Scientist: The target is cytochrome c from a Bacteroidia bacterium: MKKQSKLQYPIVLALSCILASSAFTDPQIPWVAPEAVNKVENALPHSAEVVSLGKKLYESTCWTCHGLDGKGDGPAAATLQVKPADHTSLKIQSESDGAIFWKISTGRGDMQAYNKLFTVRERWALVHYIRSLSSKR

The starting binder is this nanobody, numbered sequentially: EVQLVESGGGLVQAGGSLRLSCAASGSISNIEAMGWYRQAPGKQRVVVASIFSSGITFYSNSVKGRFTISRDNAKNTVYLQMNSLKPEDTAVYYCWLLNEGMEQYWGQGTQVTVSS

In silico complex, binder last:
Amino acid sequence: MKKQSKLQYPIVLALSCILASSAFTDPQIPWVAPEAVNKVENALPHSAEVVSLGKKLYESTCWTCHGLDGKGDGPAAATLQVKPADHTSLKIQSESDGAIFWKISTGRGDMQAYNKLFTVRERWALVHYIRSLSSKR
Amino acid sequence: EVQLVESGGGLVQAGGSLRLSCAASGSISNIEAMGWYRQAPGKQRVVVASIFSSGITFYSNSVKGRFTISRDNAKNTVYLQMNSLKPEDTAVYYCWLLNEGMEQYWGQGTQVTVSS
């Protein structure tokens, strides 16, 4: 039985990411967190326990756009208007913990806000995991 | 505006114990986390322990098993029980509070000195 059907499941995943971030802004505008968040200290000590929590969350939710290695090359990345951030990059790694936390919390465009989906503790643990991705550059 | 007042610091011999407390007052709504940071002479301020609104706690590796953070939600007060104190625990200890919306507050700090 021969059937010319296209597999649409990857597109459905991409649409889920896009639907969550419908209010996208001009991609030429840099995504800069408010200056005040740069002073906010990470609520969690850095530890293997905290990094492991962040890894689990990242691999359940973030990887489809950012990739399992965080390089911005996840399977849904090609369907987005703006390429997902490369979390291994010096650009991202030079941002403060507060700035990264703010971006995860607030979202912009195709990157949905996670302040309602993840607890404060979970979002700070994601920041710790993102820091660990610098080793994969 | 939130105010944080620490107490319980002091001088103690190695192996001894201290209990820090920190009372939060003012416009307190939706506390997300409270905790303790410390700053040793010539060092950066670092997180020692955190307690989240869920009651879940985290500790730095240097204090895990020796320090216990706890919170009395009715009093908006956080405690740090510090046991088996070592000279390297000598620092100014700061109470810290994070509200919803990334509003961060610090106490004045309390000195803890552990003599050998």

Colleague: None of these binders has been made or tested, so structures and binding outcomes alike are predictions.

Scientist: Might the E32D+S54D mutant be expected to bind the target more poorly?

Colleague: No, it should bind far better, and it becomes the running best. In CDR1, D32 rests against target V120 as E32 does. In CDR2, S54 has no steady contact, whereas D54 forms a salt bridge with target R121. Binder Q104 loses a hydrogen bond to the backbone of target K39. The new charge pair plausibly explains the gain, though neither replacement is seen alone.

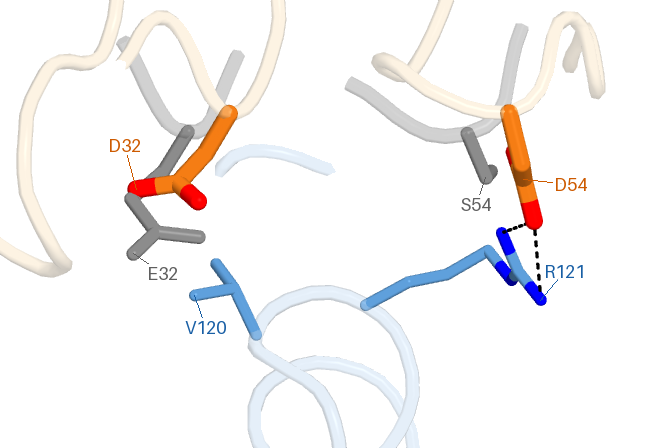
E32D+S54D beside target V120 and R121, with old side chains gray, new ones orange and target residues blue. Dashes in these pictures mark polar contacts in a single prediction; the description keeps to bonds found in a majority of the models.

Scientist: I'm curious whether M102F leaves the target bound more firmly than the running best does.

Colleague: No, about as firmly, by prediction, so methionine stays. In CDR3, M102 lies against target V37, V40, G98, F101 and W102. Phenylalanine keeps the aromatic partners and reaches target S105 but gives up the others, apparently an even trade.

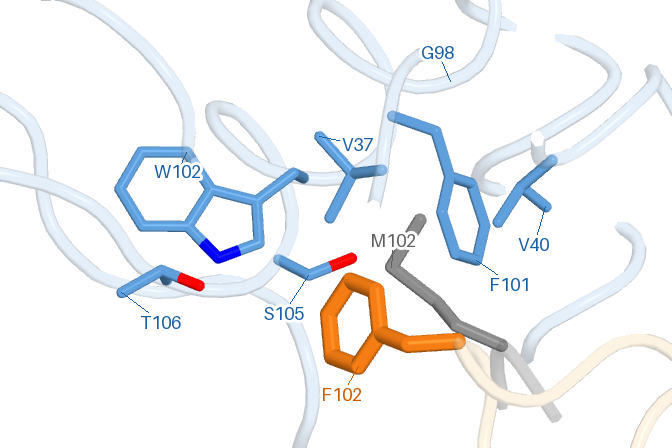
M102F among target V37, V40, F101, W102 and S105.

Scientist: What happens to affinity when D32N+D54I+W96F+G101A is introduced?

Colleague: Predicted affinity falls sharply. No reliable bound structure emerges, so the new contacts are unknown. In the running best, D32 meets target V120 and D54 pairs with target R121, while in CDR3, W96 touches target A43 and G101 only grazes the surface. Isoleucine cannot keep the salt bridge, a possible cause, but the other replacements may contribute.

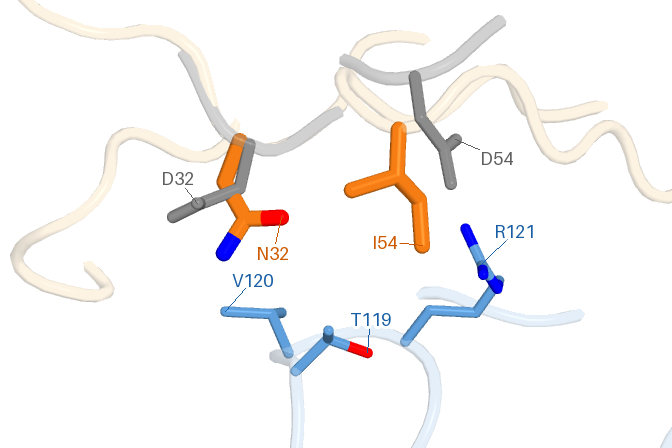
D32N and D54I overlaid on the earlier design's pose, near target T119, V120 and R121.

Scientist: Evaluate how I56Q+M102I affects this binder compared with the running best.

Colleague: It probably underperforms. In CDR2, I56 leans on target R121, which glutamine only brushes. Of methionine's partners, I102 retains just target F101. Both positions lose packing, so either could be responsible.

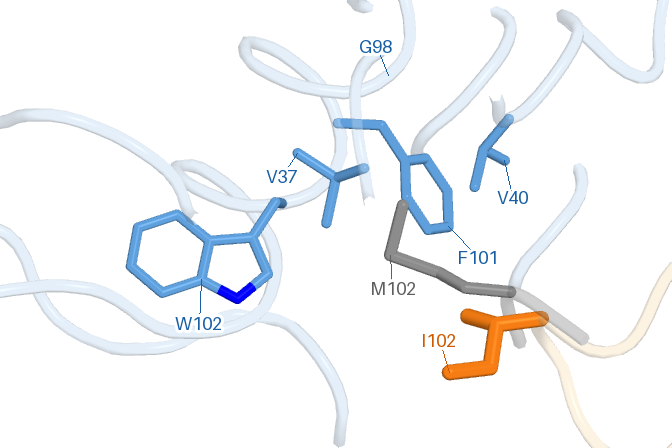
M102I with target V37, V40, G98, F101 and W102.

Scientist: Might D54Q+F58D+L98E+Q104H be expected to bind more poorly?

Colleague: No, binding should be similar, and the running best stands. The binder shifts, and the salt bridge to target R121 passes from position 54 to D58, also in CDR2. In CDR3, E98 presses on target F101 and V120, whereas leucine makes only light contacts, and H104 exchanges target E41 for F101. Binder K64 also loses its salt bridge with target E49. Gains and losses may cancel.

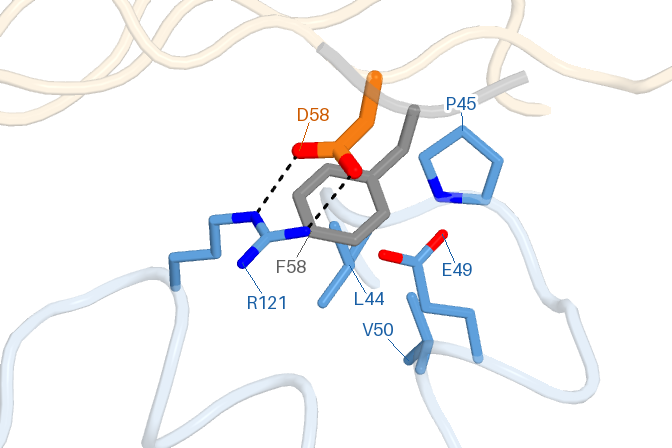
F58D beside target L44, P45, E49, V50 and R121.

Scientist: Does F52R+G101T leave the target bound more firmly?

Colleague: No, far less firmly, according to the prediction, which cannot place this mutant with any certainty. In CDR2, F52 ordinarily covers target A43, L44 and R121, so arginine would bring like charges together. Threonine might also restrict CDR3 where glycine allows flexibility. Both explanations are conjecture.

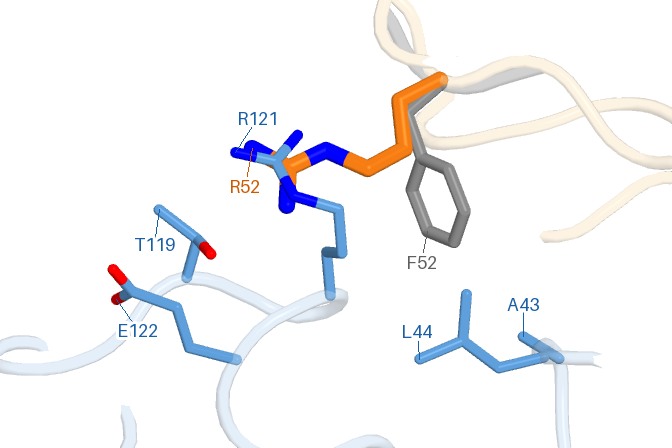
F52R overlaid on the earlier design's pose, near target A43, L44 and R121.

Scientist: What happens to affinity with D32V+S50V?

Colleague: It is expected to fall steeply, and the binding geometry is unresolved. Valine lacks the hydroxyl with which S50, in CDR2, hydrogen-bonds to the backbone of target A43. That loss may matter, but it cannot be separated from replacing D32 beside target V120.

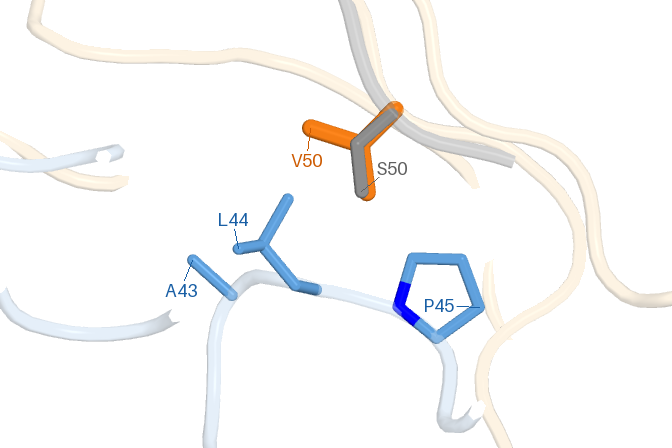
S50V overlaid on the earlier design's pose, near target A43, L44 and P45.

Scientist: Evaluate N30G+M102I against the running best.

Colleague: It probably does worse. Position 30 in CDR1 has no steady contact with either residue, while I102 again keeps only target F101. Both mutants carrying this isoleucine decline, which suggests that its shorter, branched side chain covers the patch less well than methionine.

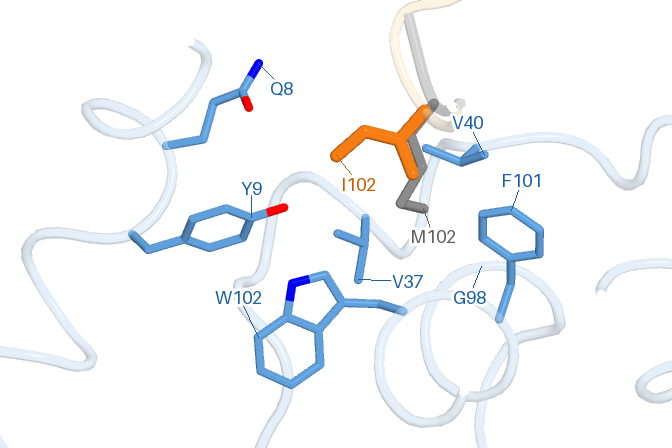
M102I shown with target residues including V37, V40, F101 and W102.

Scientist: Might F58W be expected to bind more poorly?

Colleague: Yes, poorer binding is expected. Binder F58 spans target L44, P45, E49, V50 and R121, but tryptophan holds on to P45 alone. The larger ring seems to fit this surface less well.

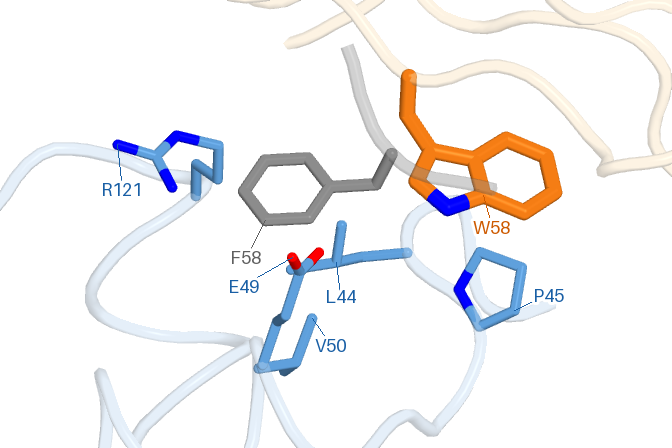
F58W beside target L44, P45, E49, V50 and R121.

Scientist: I'm curious whether W96H holds the target more firmly.

Colleague: No, it should hold about as firmly, so tryptophan stays. Histidine gives up the contact with target A43 and only skims target E41. Meanwhile, binder L98 settles against target W124, and binder Q104 regains its hydrogen bond to the target K39 backbone while losing packing against E41. These adjustments may compensate.

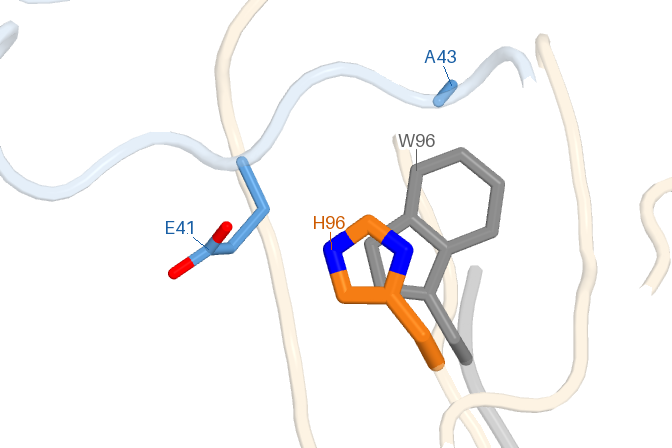
W96H beside target E41 and A43.

Scientist: What happens to affinity when D32I+S50M+D54W+Q104K is introduced?

Colleague: Computed affinity drops greatly, with no dependable structure to inspect. The replacements remove the hydroxyl that bonds to target A43 and the charge that pairs with target R121, and alter the side chains facing target V120, V40 and E41. Any of these could contribute.

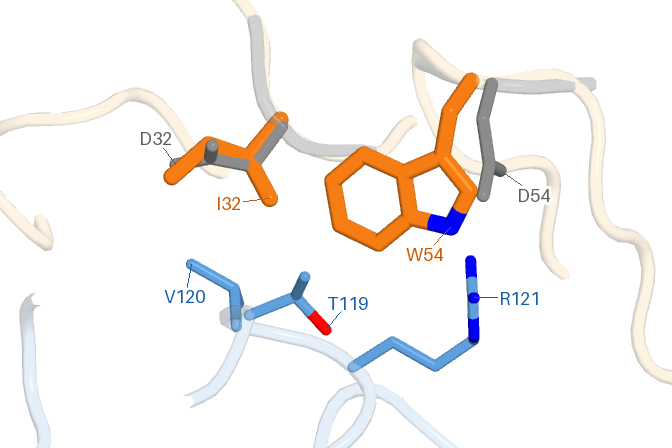
D54W and D32I overlaid on the earlier design's pose, near target T119, V120 and R121.

Scientist: Evaluate F58D alone against the running best.

Colleague: It probably outperforms it by a wide margin, and becomes the new running best. Aspartate gives up the ring's contacts with target E49 and V50, keeps L44 and P45, and forms a salt bridge with R121, which binder D54 relinquishes. Position 58 appears to be the better place from which to pair with that arginine. In the earlier mutant containing F58D, the accompanying replacements presumably offset this benefit.

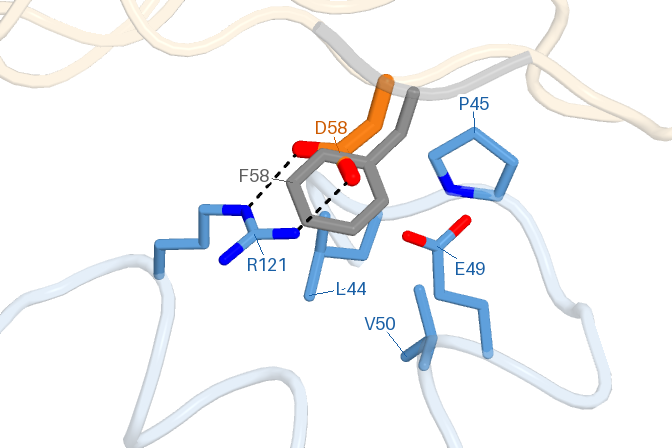
F58D with target L44, P45, E49, V50 and R121.

Scientist: Might F52Q+D58Y+M102W+Q104F be expected to bind more poorly?

Colleague: Yes, much poorer binding is expected, and how it would sit is unclear. Tyrosine cannot form the salt bridge with target R121, and Q52 removes the ring lying over target A43, L44 and R121. The bulkier CDR3 residues might also crowd the surface around target V40, but no single cause stands out.

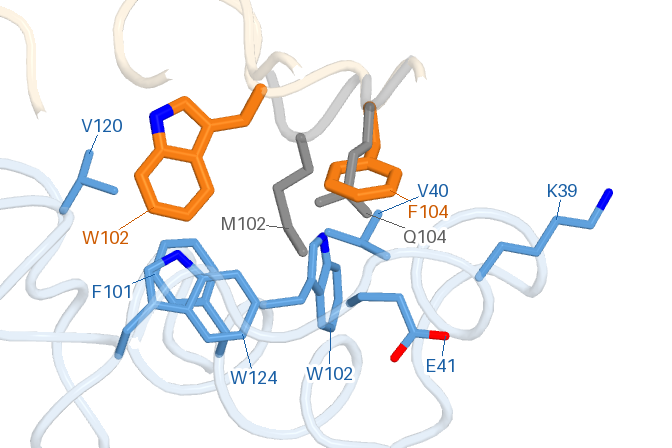
M102W and Q104F overlaid on the earlier design's pose, near target V40, E41, F101 and W102.

Scientist: Does Y59F+E100D+G101R+M102F leave the target bound more firmly?

Colleague: Yes, more firmly by prediction, and all four replacements pass into the running best. Position 59 in CDR2 still just grazes target P45, and binder positions 100 and 101 in CDR3 have no steady contact before or after. Binder F102 keeps target V37, F101 and W102, exchanging V40 and G98 for S105 and T106. A ring may suit that aromatic patch, but M102F alone is about neutral in the earlier background, so the contacts do not fully explain the gain.

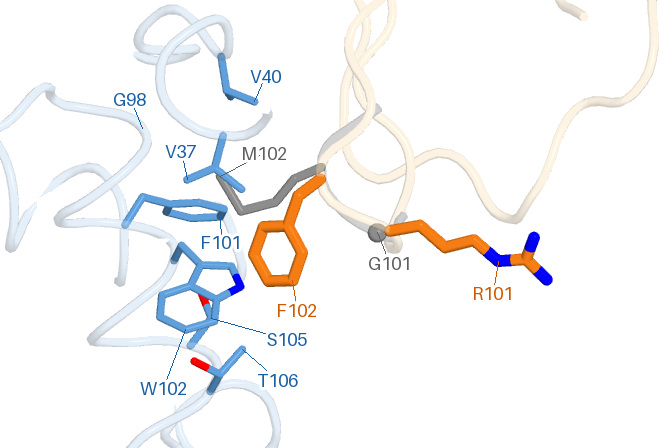
M102F and G101R with target V37, F101, W102, S105 and T106.

Scientist: What happens to affinity with D32T+F52L+F59E+F102W?

Colleague: Modelled affinity falls a long way. T32 lets go of target V120, L52 keeps only target R121, and the new tryptophan loses target S105 and T106. E59 remains peripheral, near target P45 and S47. Binder W96, L98 and Q104 gain contacts along target K39 to E41, apparently too little to repay the lost packing.

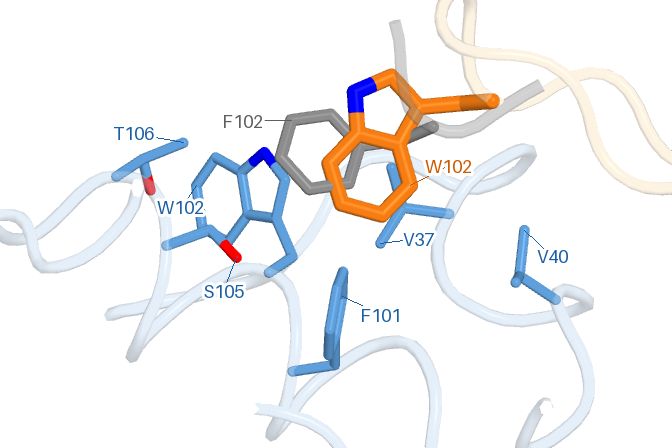
F102W among target V37, F101, W102, S105 and T106.

Scientist: Evaluate how W96L affects the binder compared with the running best.

Colleague: It probably underperforms. Leucine makes no lasting contact where tryptophan meets target A43, and binder F52 loses its hold on A43 too. Since histidine is tolerated in an earlier background, a flat ring may matter more here than size.

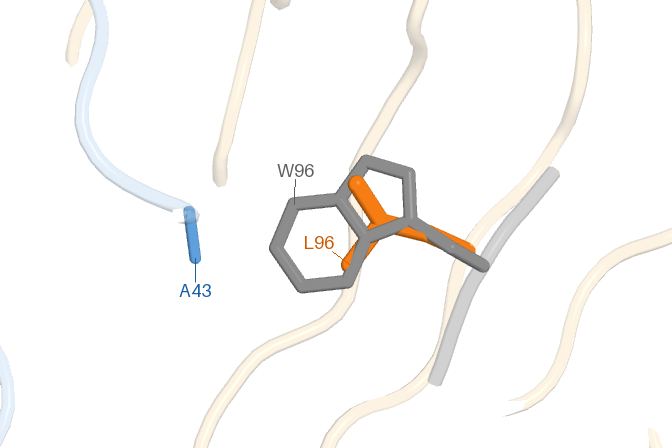
W96L beside target A43.

Scientist: Which design is best overall?

Colleague: The one carrying E32D+S54D+F58D+Y59F+E100D+G101R+M102F, predicted to bind far better than the start through a well-defined interface: EVQLVESGGGLVQAGGSLRLSCAASGSISNIDAMGWYRQAPGKQRVVVASIFSDGITDFSNSVKGRFTISRDNAKNTVYLQMNSLKPEDTAVYYCWLLNDRFEQYWGQGTQVTVSS

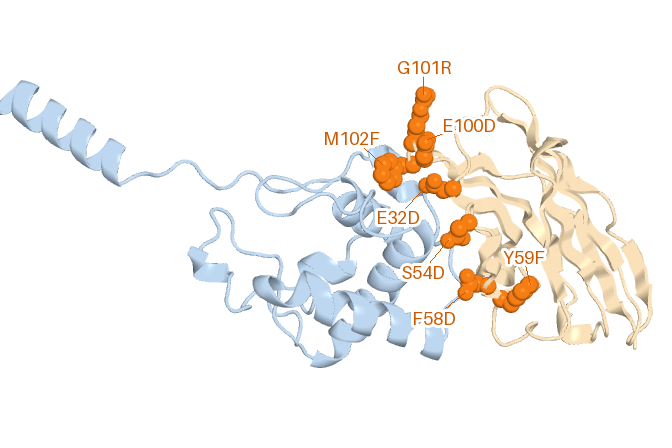
The whole final complex, with the target pale blue, the binder pale orange and side chains that differ from the start as orange spheres.

Scientist: What does this target want from a binder?

Colleague: The predictions favor an acidic partner for target R121, most clearly aspartate at binder position 58, with F52 and I56 packed around the same arginine. At binder position 102 they favor methionine or phenylalanine, spread over target V37, F101 and W102. At position 96 they favor a ring, with tryptophan reaching target A43.

The favored design also keeps D32 against target V120, L98 against target W124, and the polar S50 and Q104 hydrogen-bonded to the target backbone at A43 and E41, though none is varied alone. Framework residues Y37, R45, V47 and W106 line the target stretch from E41 to P45, with R45 forming a salt bridge to E41.

The predictions argue against tryptophan at binder position 58 and leucine at 96. Less certainly, because the replacements come in combination, they also disfavor isoleucine or tryptophan at 102, losing the F52 ring, and replacing D32 or S50.